# Side-chain swaps in a nanobody designed against a Terrabacter SRPBCC family protein

The starting design is a nanobody that lies along a helix of its target, an SRPBCC family protein from Terrabacter. All structures and changes in binding described here are computed, not measured in the laboratory.

Target sequence: MSLMARLEKRWDARRTGLEPISCEVSTTVAASRERVWTFLVHPRSAQLLDPTVVKAFRVPGTPMAGVGEQHCTVLRQGDILAAHLTELVAIDAPRSIAFRSLTVPGGFLSSYGLEEVHGGCLLTYRVEGQVAAGSGAAAERAARSNATEALTMLRAVVESGAILPPPD

Starting design: EVQLVESGGGLVQAGGSLRLSCAASGSTISSNFVGWYRQAPGKQRVVVASINKKGRILYSNSVKGRFTISRDNAKNTVYLQMNSLKPEDTAVYYCWLTDNDGRDYWGQGTQVTVSS

In silico complex, binder last:
Amino acid sequence: MSLMARLEKRWDARRTGLEPISCEVSTTVAASRERVWTFLVHPRSAQLLDPTVVKAFRVPGTPMAGVGEQHCTVLRQGDILAAHLTELVAIDAPRSIAFRSLTVPGGFLSSYGLEEVHGGCLLTYRVEGQVAAGSGAAAERAARSNATEALTMLRAVVESGAILPPPD
Amino acid sequence: EVQLVESGGGLVQAGGSLRLSCAASGSTISSNFVGWYRQAPGKQRVVVASINKKGRILYSNSVKGRFTISRDNAKNTVYLQMNSLKPEDTAVYYCWLTDNDGRDYWGQGTQVTVSS
């Protein structure tokens, strides 16, 4: 990161009360890139990956397998249900896909990159966004831990032989 | 340094049972994603069973209903009870742990051979 970019980042945090965070984690999945891709693009895969997810689906009326497709994930948090919405903003099947959050403040963007390697598929996850100024270091540690858990679960589910139902 | 030591493998007749143990040191199994992978000759290492940090258990479809993963946090040990064994369960079984940075740790492996 250049000096100018570092200075601009600090200035923006002071002006907005927000500071940027990012992390990147990777794992190798013992499955074809195409199989990993199927799990990444299927809206119902979240129900297999996260036990707090009650329901996950493509929002009706949004594009199918293209930019602008929206996904809703309904999570149980204690006695309440929360809905998280994401929107597909970039896709290059079966190599990469990116989503932005529509419900979490901070302009959060997550992306997956897939590369064929000996022994399977290298899966790389990135997340970036903004959080309250002063909380960035703790937020990045939490984001890394959460991303690692998610990627490890996805690897385990894909390698377990799990089969997704056909897309809606 | 994280070390994982498996034990309990061996030769068994189809329909039999074995119990694998994995003693961990240098890391706490209750704080990490842990489990068992296996590698049959000429094949890739694949998951058999796992427990995540919140205690959620996952089994591969090929062993569901026959294998049971468990852990003893006081002994820092993870177990795999294998019942109704089949010849296709023949493999080297590896204890596995993934830390919060995504680093994987593997044991040396223990051979399980199921004869028909």

Numbering runs sequentially along each chain, without an antibody scheme. Binder Phe33, in CDR1, rests on target Glu149, Thr152 and Met153. CDR2 follows the same helix from Ser145 to Ser160 and reaches across to target Leu48 and Pro51, while CDR3 meets target Thr148, Thr152 and Arg155. In the binder's framework, Tyr37 hydrogen-bonds to target Arg155 and Glu159, and Gln44 and Asn61 bond to the target's backbone. Each round alters the parent, the best design so far, and is judged against it.

1. Swapping Lys53 to Phe and Arg56 to Met, both in CDR2, gives a design that ranks worse. In the parent, the lysine hydrogen-bonds to target Ser145, and the arginine to the backbone of target Leu48. Neither new side chain can make those bonds, but the variant has no reliable placement, and the two effects cannot be separated. The parent stays.

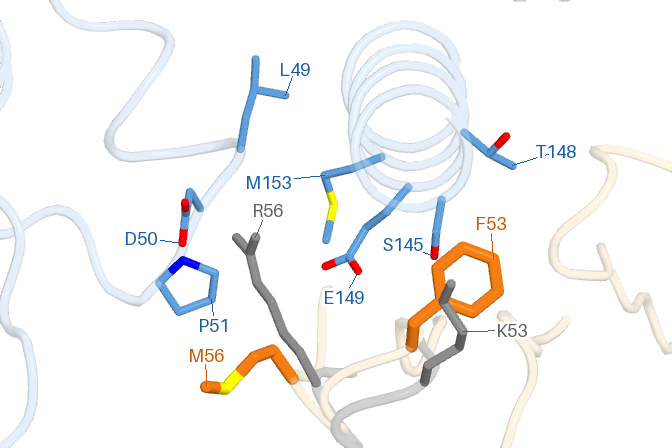
Lys53 to Phe and Arg56 to Met near target Pro51, Ser145, Glu149 and Met153, with old side chains gray, new ones orange and target residues blue. Here and below, any dashes link polar atoms that lie close in one sampled model; the text goes by what most predictions agree on, which may be fewer bonds.

2. With Asp101 to Tyr in CDR3, predicted binding is essentially unchanged. The aspartate only grazes target Arg144 and Thr148, whereas the tyrosine lies against Arg144. This peripheral contact seems to add little, and the swap is not kept.

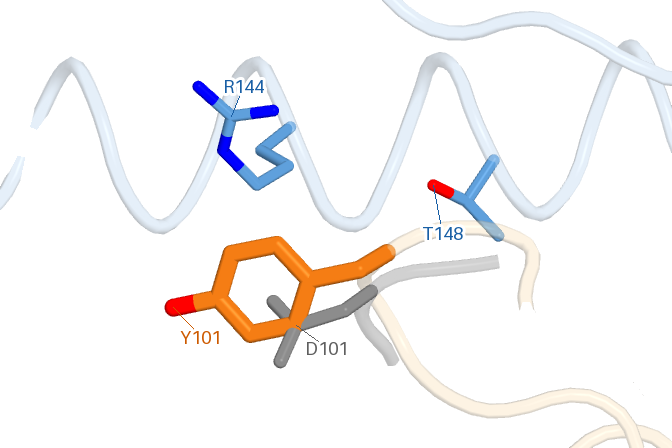
Asp101 to Tyr beside target Arg144 and Thr148.

3. Arg56 to Tyr in CDR2 makes a better predicted binder, which becomes the parent. The arginine touches target Pro51 and Met153 and bonds to the Leu48 backbone; the tyrosine retains only the Pro51 contact. Binder Asn100 also loses its backbone hydrogen bond to target Thr148. Aromatic rings stack well on proline, which may outweigh these losses.

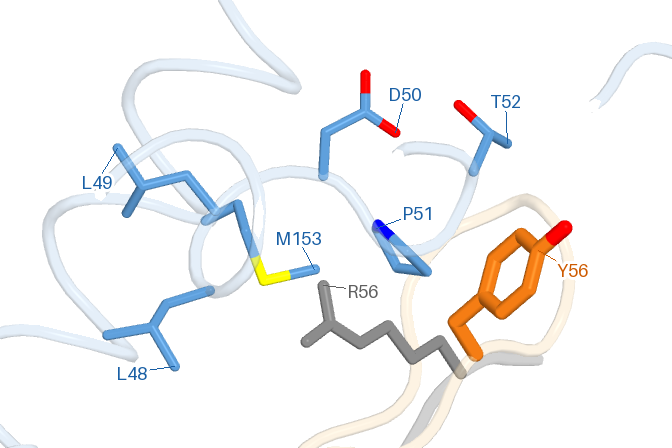
Arg56 to Tyr among target Leu48, Pro51 and Met153.

4. Changing Leu58 to Lys in CDR2 reduces predicted binding. The leucine covers target Ala156 and Val157, while the lysine merely brushes target Leu48 and Val157. A flexible, charged side chain probably suits this nonpolar patch poorly, and leucine is retained.

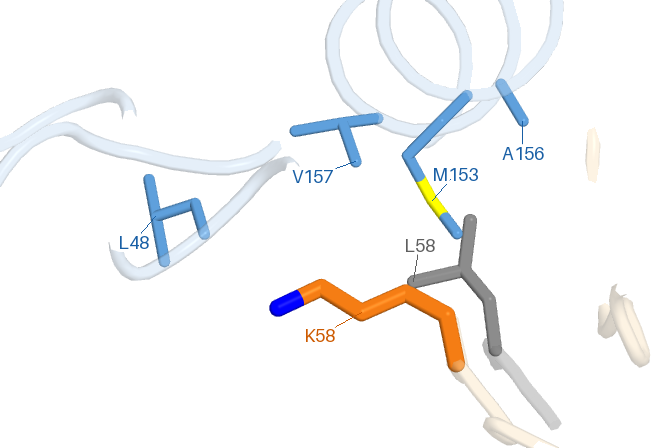
Leu58 to Lys with target Leu48, Met153, Ala156 and Val157.

5. Phe33 to Leu in CDR1 ranks far worse and is dropped. The phenylalanine spans target Glu149, Thr152 and Met153 at the center of the interface, and the variant cannot be positioned with confidence. Since leucine is also hydrophobic, the ring's breadth and flatness are probably what matter.

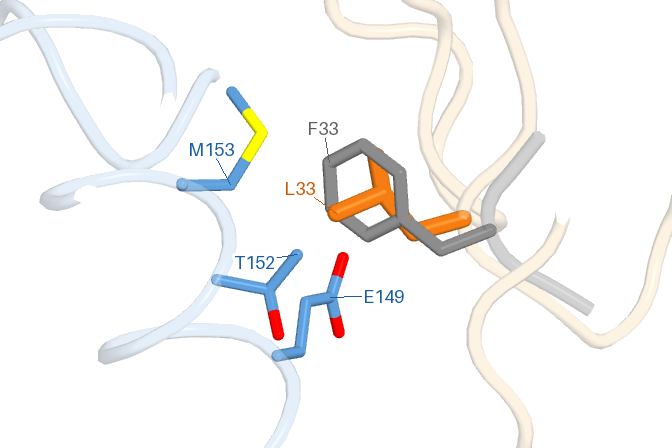
Phe33 to Leu facing target Glu149, Thr152 and Met153.

6. Together, Leu58 to Ile and Tyr59 to Phe in CDR2 leave predicted binding about the same. The isoleucine keeps leucine's contact with target Ala156 and trades Val157 for Met153, while either ring at binder position 59 scarcely reaches target Ser160. Binder Asn100 regains its backbone bond to target Thr148. These conservative swaps appear tolerated as a pair, but neither is carried forward.

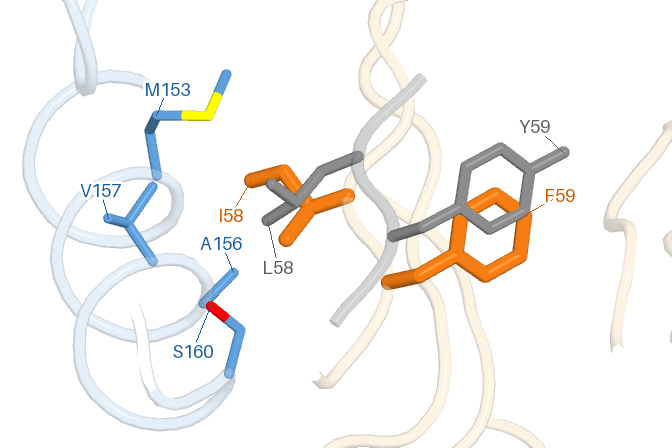
Leu58 to Ile and Tyr59 to Phe along target Met153, Ala156, Val157 and Ser160.

7. Thr98 to Ser and Asp104 to Gly, in CDR3, produce a far poorer predicted binder. Both original residues hold target Arg155, the threonine by a hydrogen bond and the aspartate by a salt bridge. Losing the negative charge is a plausible cause, though the swaps come together and the variant's position is uncertain. Both are discarded.

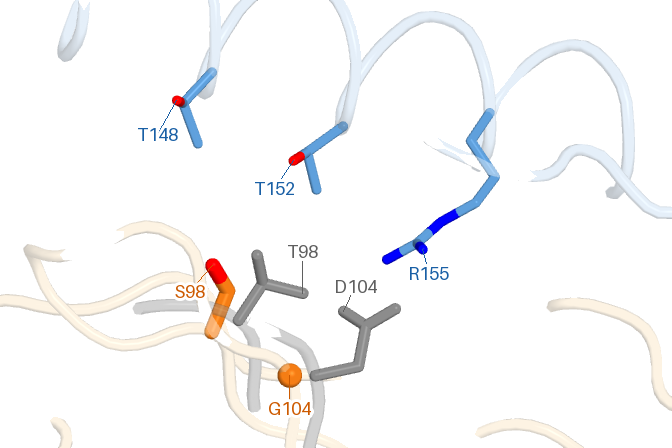
Thr98 to Ser and Asp104 to Gly, laid onto the parent's pose, with target Thr148, Thr152 and Arg155.

8. After Asp99 to Ser in CDR3, the design ranks about level with the parent, which stays. Either residue makes only glancing contact with target Thr148, so this acid seems to contribute little.

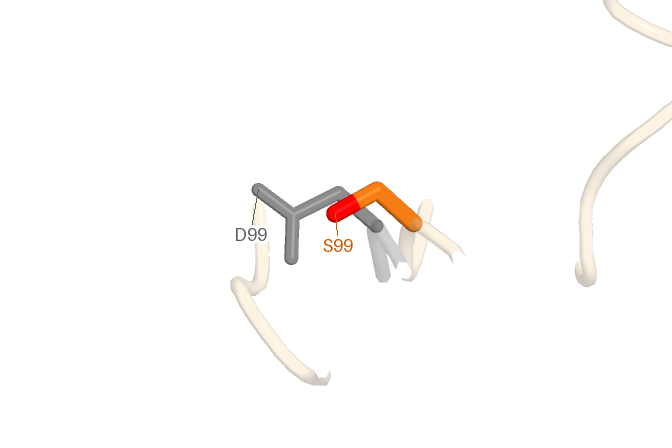
Asp99 to Ser, with no target residue near enough to be drawn.

9. Pairing Asp101 to Asn with Asp104 to Tyr in CDR3 greatly reduces predicted binding, and neither is kept. Binder Asp101 is marginal to the interface, whereas Asp104 forms the salt bridge to target Arg155, which tyrosine cannot reproduce. As in round 7, suspicion falls on that lost charge, but no dependable structure or single swap confirms it.

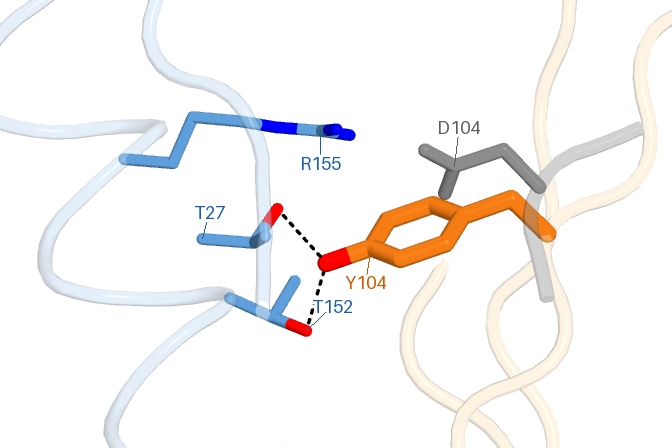
Asp104 to Tyr near target Thr27, Thr152 and Arg155.

10. With Tyr56 to Asp in CDR2, the design ranks far worse, so tyrosine remains. The ring rests on target Pro51, and how the variant sits is unclear. A short, charged side chain presumably offers proline little surface and is costly to remove from water.

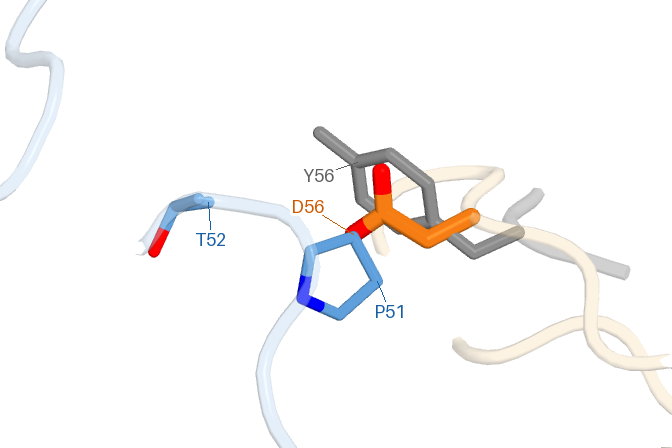
Tyr56 to Asp beside target Pro51 and Thr52.

11. Asn52 to Asp in CDR2 yields a poorer predicted binder and is set aside. Both side chains lean on target Met153, but the asparagine hydrogen-bonds to target Glu149, whereas the aspartate brings a negative charge close to it. Repulsion between the two acids is the likely cost.

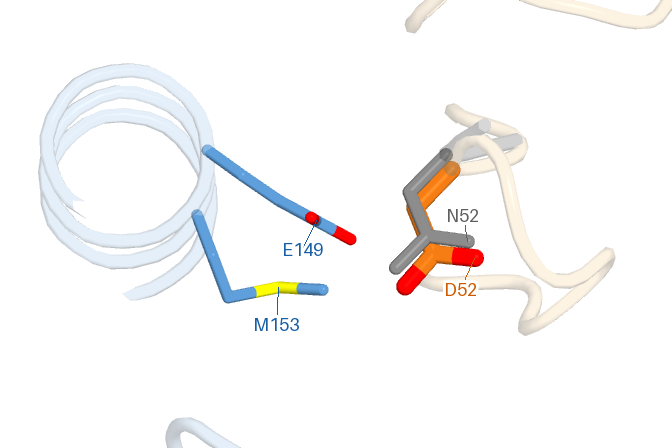
Asn52 to Asp next to target Glu149 and Met153.

12. Swapping Asp104 to Glu in CDR3 improves predicted binding, and the variant becomes the parent. The salt bridge to target Arg155 persists, although binder Thr98 loses its hydrogen bond to that arginine. Glutamate's extra methylene may let the charges meet at a more comfortable angle, but the contacts alone do not explain the gain.

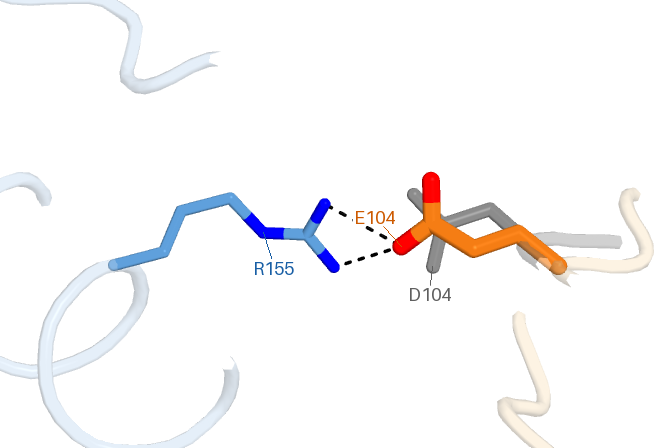
Asp104 to Glu opposite target Arg155.

13. The combination of Tyr56 to Thr and Tyr59 to Gly in CDR2 ranks far worse and is dropped. In the current parent, Tyr56 lies against target Pro51 and Met153, while Tyr59 skims target Ser160. The variant has no trustworthy placement. Threonine offers less surface and glycine may loosen the binder's backbone, but this round cannot apportion the loss.

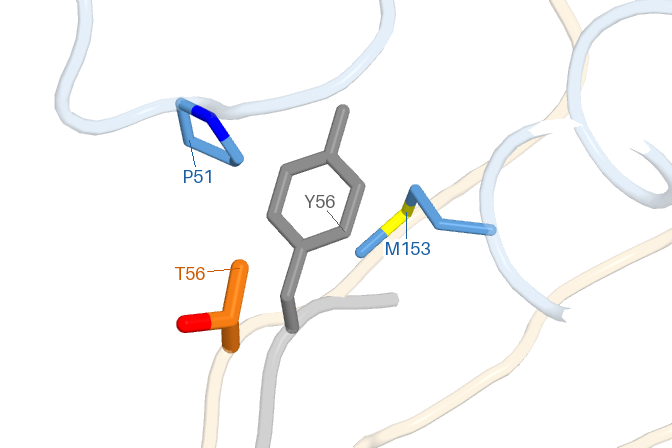
Tyr56 to Thr with target Pro51 and Met153.

14. Made alone, Tyr56 to Thr reduces predicted binding, and the parent stands. The threonine still meets target Pro51 but no longer reaches Met153, consistent with a preference for a large ring here. The loss is milder than in round 13, suggesting that the glycine adds harm of its own.

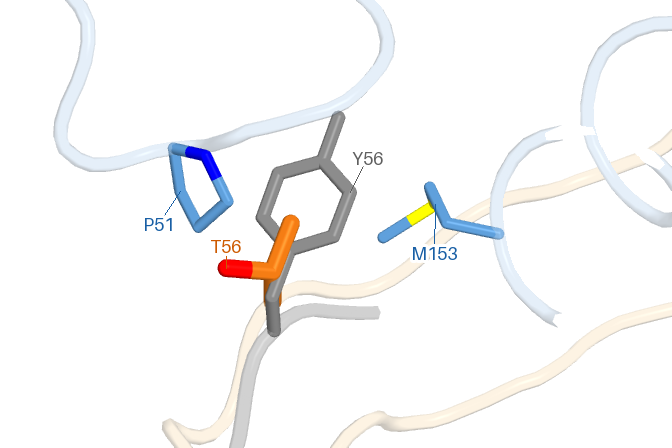
Tyr56 to Thr beside target Pro51 and Met153.

15. Leu58 to Val in CDR2 ranks better and is carried forward. The valine stays on target Ala156 and Val157 but gives up Ser160. Binder Val47, Lys53 and Ser60 also lose their packing against target Ala156, Glu149 and Ser160, respectively. These losses do not account for the improvement; a compact hydrophobic side chain may simply fit the patch with less strain.

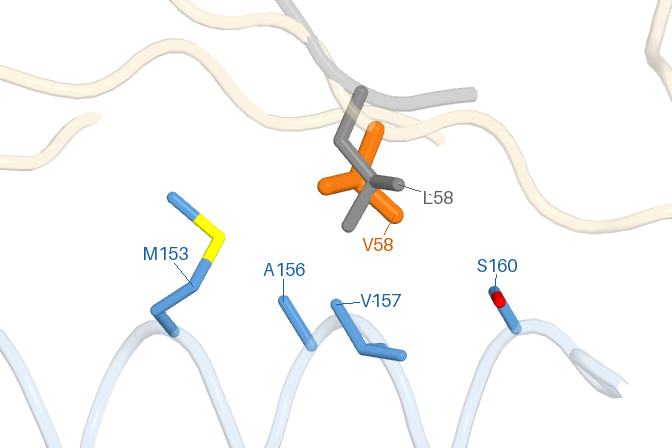
Leu58 to Val with target Met153, Ala156, Val157 and Ser160.

16. Following Asn52 to Ser in CDR2, predicted binding is about unchanged, and asparagine stays. The serine gives up the hydrogen bond to target Glu149 and most contact with Met153. Perhaps in compensation, binder Lys53 gains packing and a backbone hydrogen bond with Glu149, and binder Tyr56 meets target Thr52. This suggests that the penalty in round 11 comes more from added charge than from a missing bond.

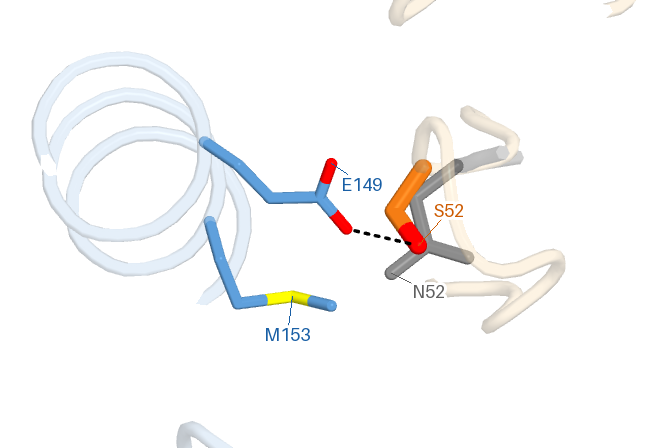
Asn52 to Ser near target Glu149 and Met153.

17. Thr98 to Val and Gly102 to His, in CDR3, give a better predicted binder, and both are kept. The threonine only skirts target Thr148 and Thr152, whereas the similarly shaped, nonpolar valine settles against Thr152. Where the glycine hardly reaches Thr148, the histidine lies against target Val25, Ser26 and Thr148, hydrogen-bonding to Thr148 and the Ser26 backbone. Its polar ring thus bridges the helix and a neighboring strand, although either swap could be responsible for the gain.

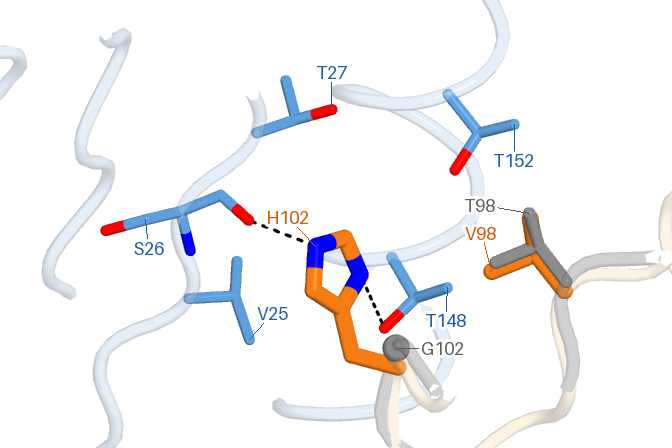
Thr98 to Val and Gly102 to His among target Val25, Ser26, Thr27, Thr148 and Thr152.

The best design overall is that of round 17, carrying Arg56 to Tyr, Leu58 to Val, Thr98 to Val, Gly102 to His and Asp104 to Glu. It ranks far better than the start, and its interface is predicted with confidence.

Final design: EVQLVESGGGLVQAGGSLRLSCAASGSTISSNFVGWYRQAPGKQRVVVASINKKGYIVYSNSVKGRFTISRDNAKNTVYLQMNSLKPEDTAVYYCWLVDNDHREYWGQGTQVTVSS

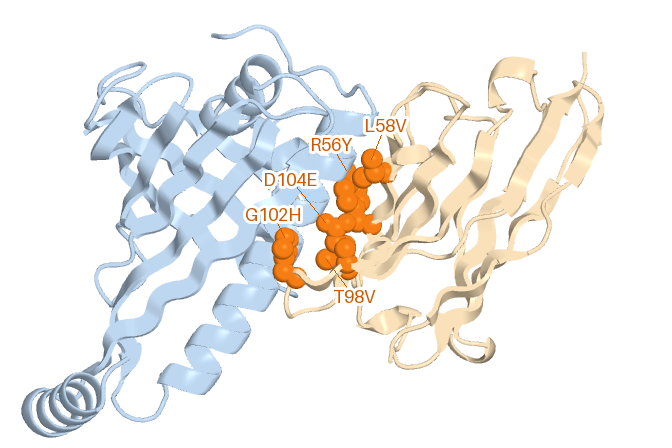
The whole final complex, with the target pale blue, the binder pale orange and side chains that differ from the start as orange spheres.

Against this target, the predictions favor a binder that covers the helix with fitted nonpolar side chains and respects the charges beside them. They prefer aromatic rings at binder position 33, over target Thr152 and Met153, and at position 56, against target Pro51. Position 58 does best with a compact hydrophobic residue on target Ala156 and Val157, and position 104 with an acid, preferably glutamate, facing target Arg155. Binder Val98 and His102 are favored as a pair. Binder Tyr37, Gln44, Lys53, Asn61 and Trp96 also support the modelled interface, though none is tested alone.

The predictions disfavor smaller, nonaromatic replacements for the rings at binder positions 33 and 56, lysine at 58, an acid at 52 beside target Glu149 and, less certainly, glycine at 59 or loss of the charge at 104. The single swaps tried at peripheral positions 99 and 101 make little predicted difference.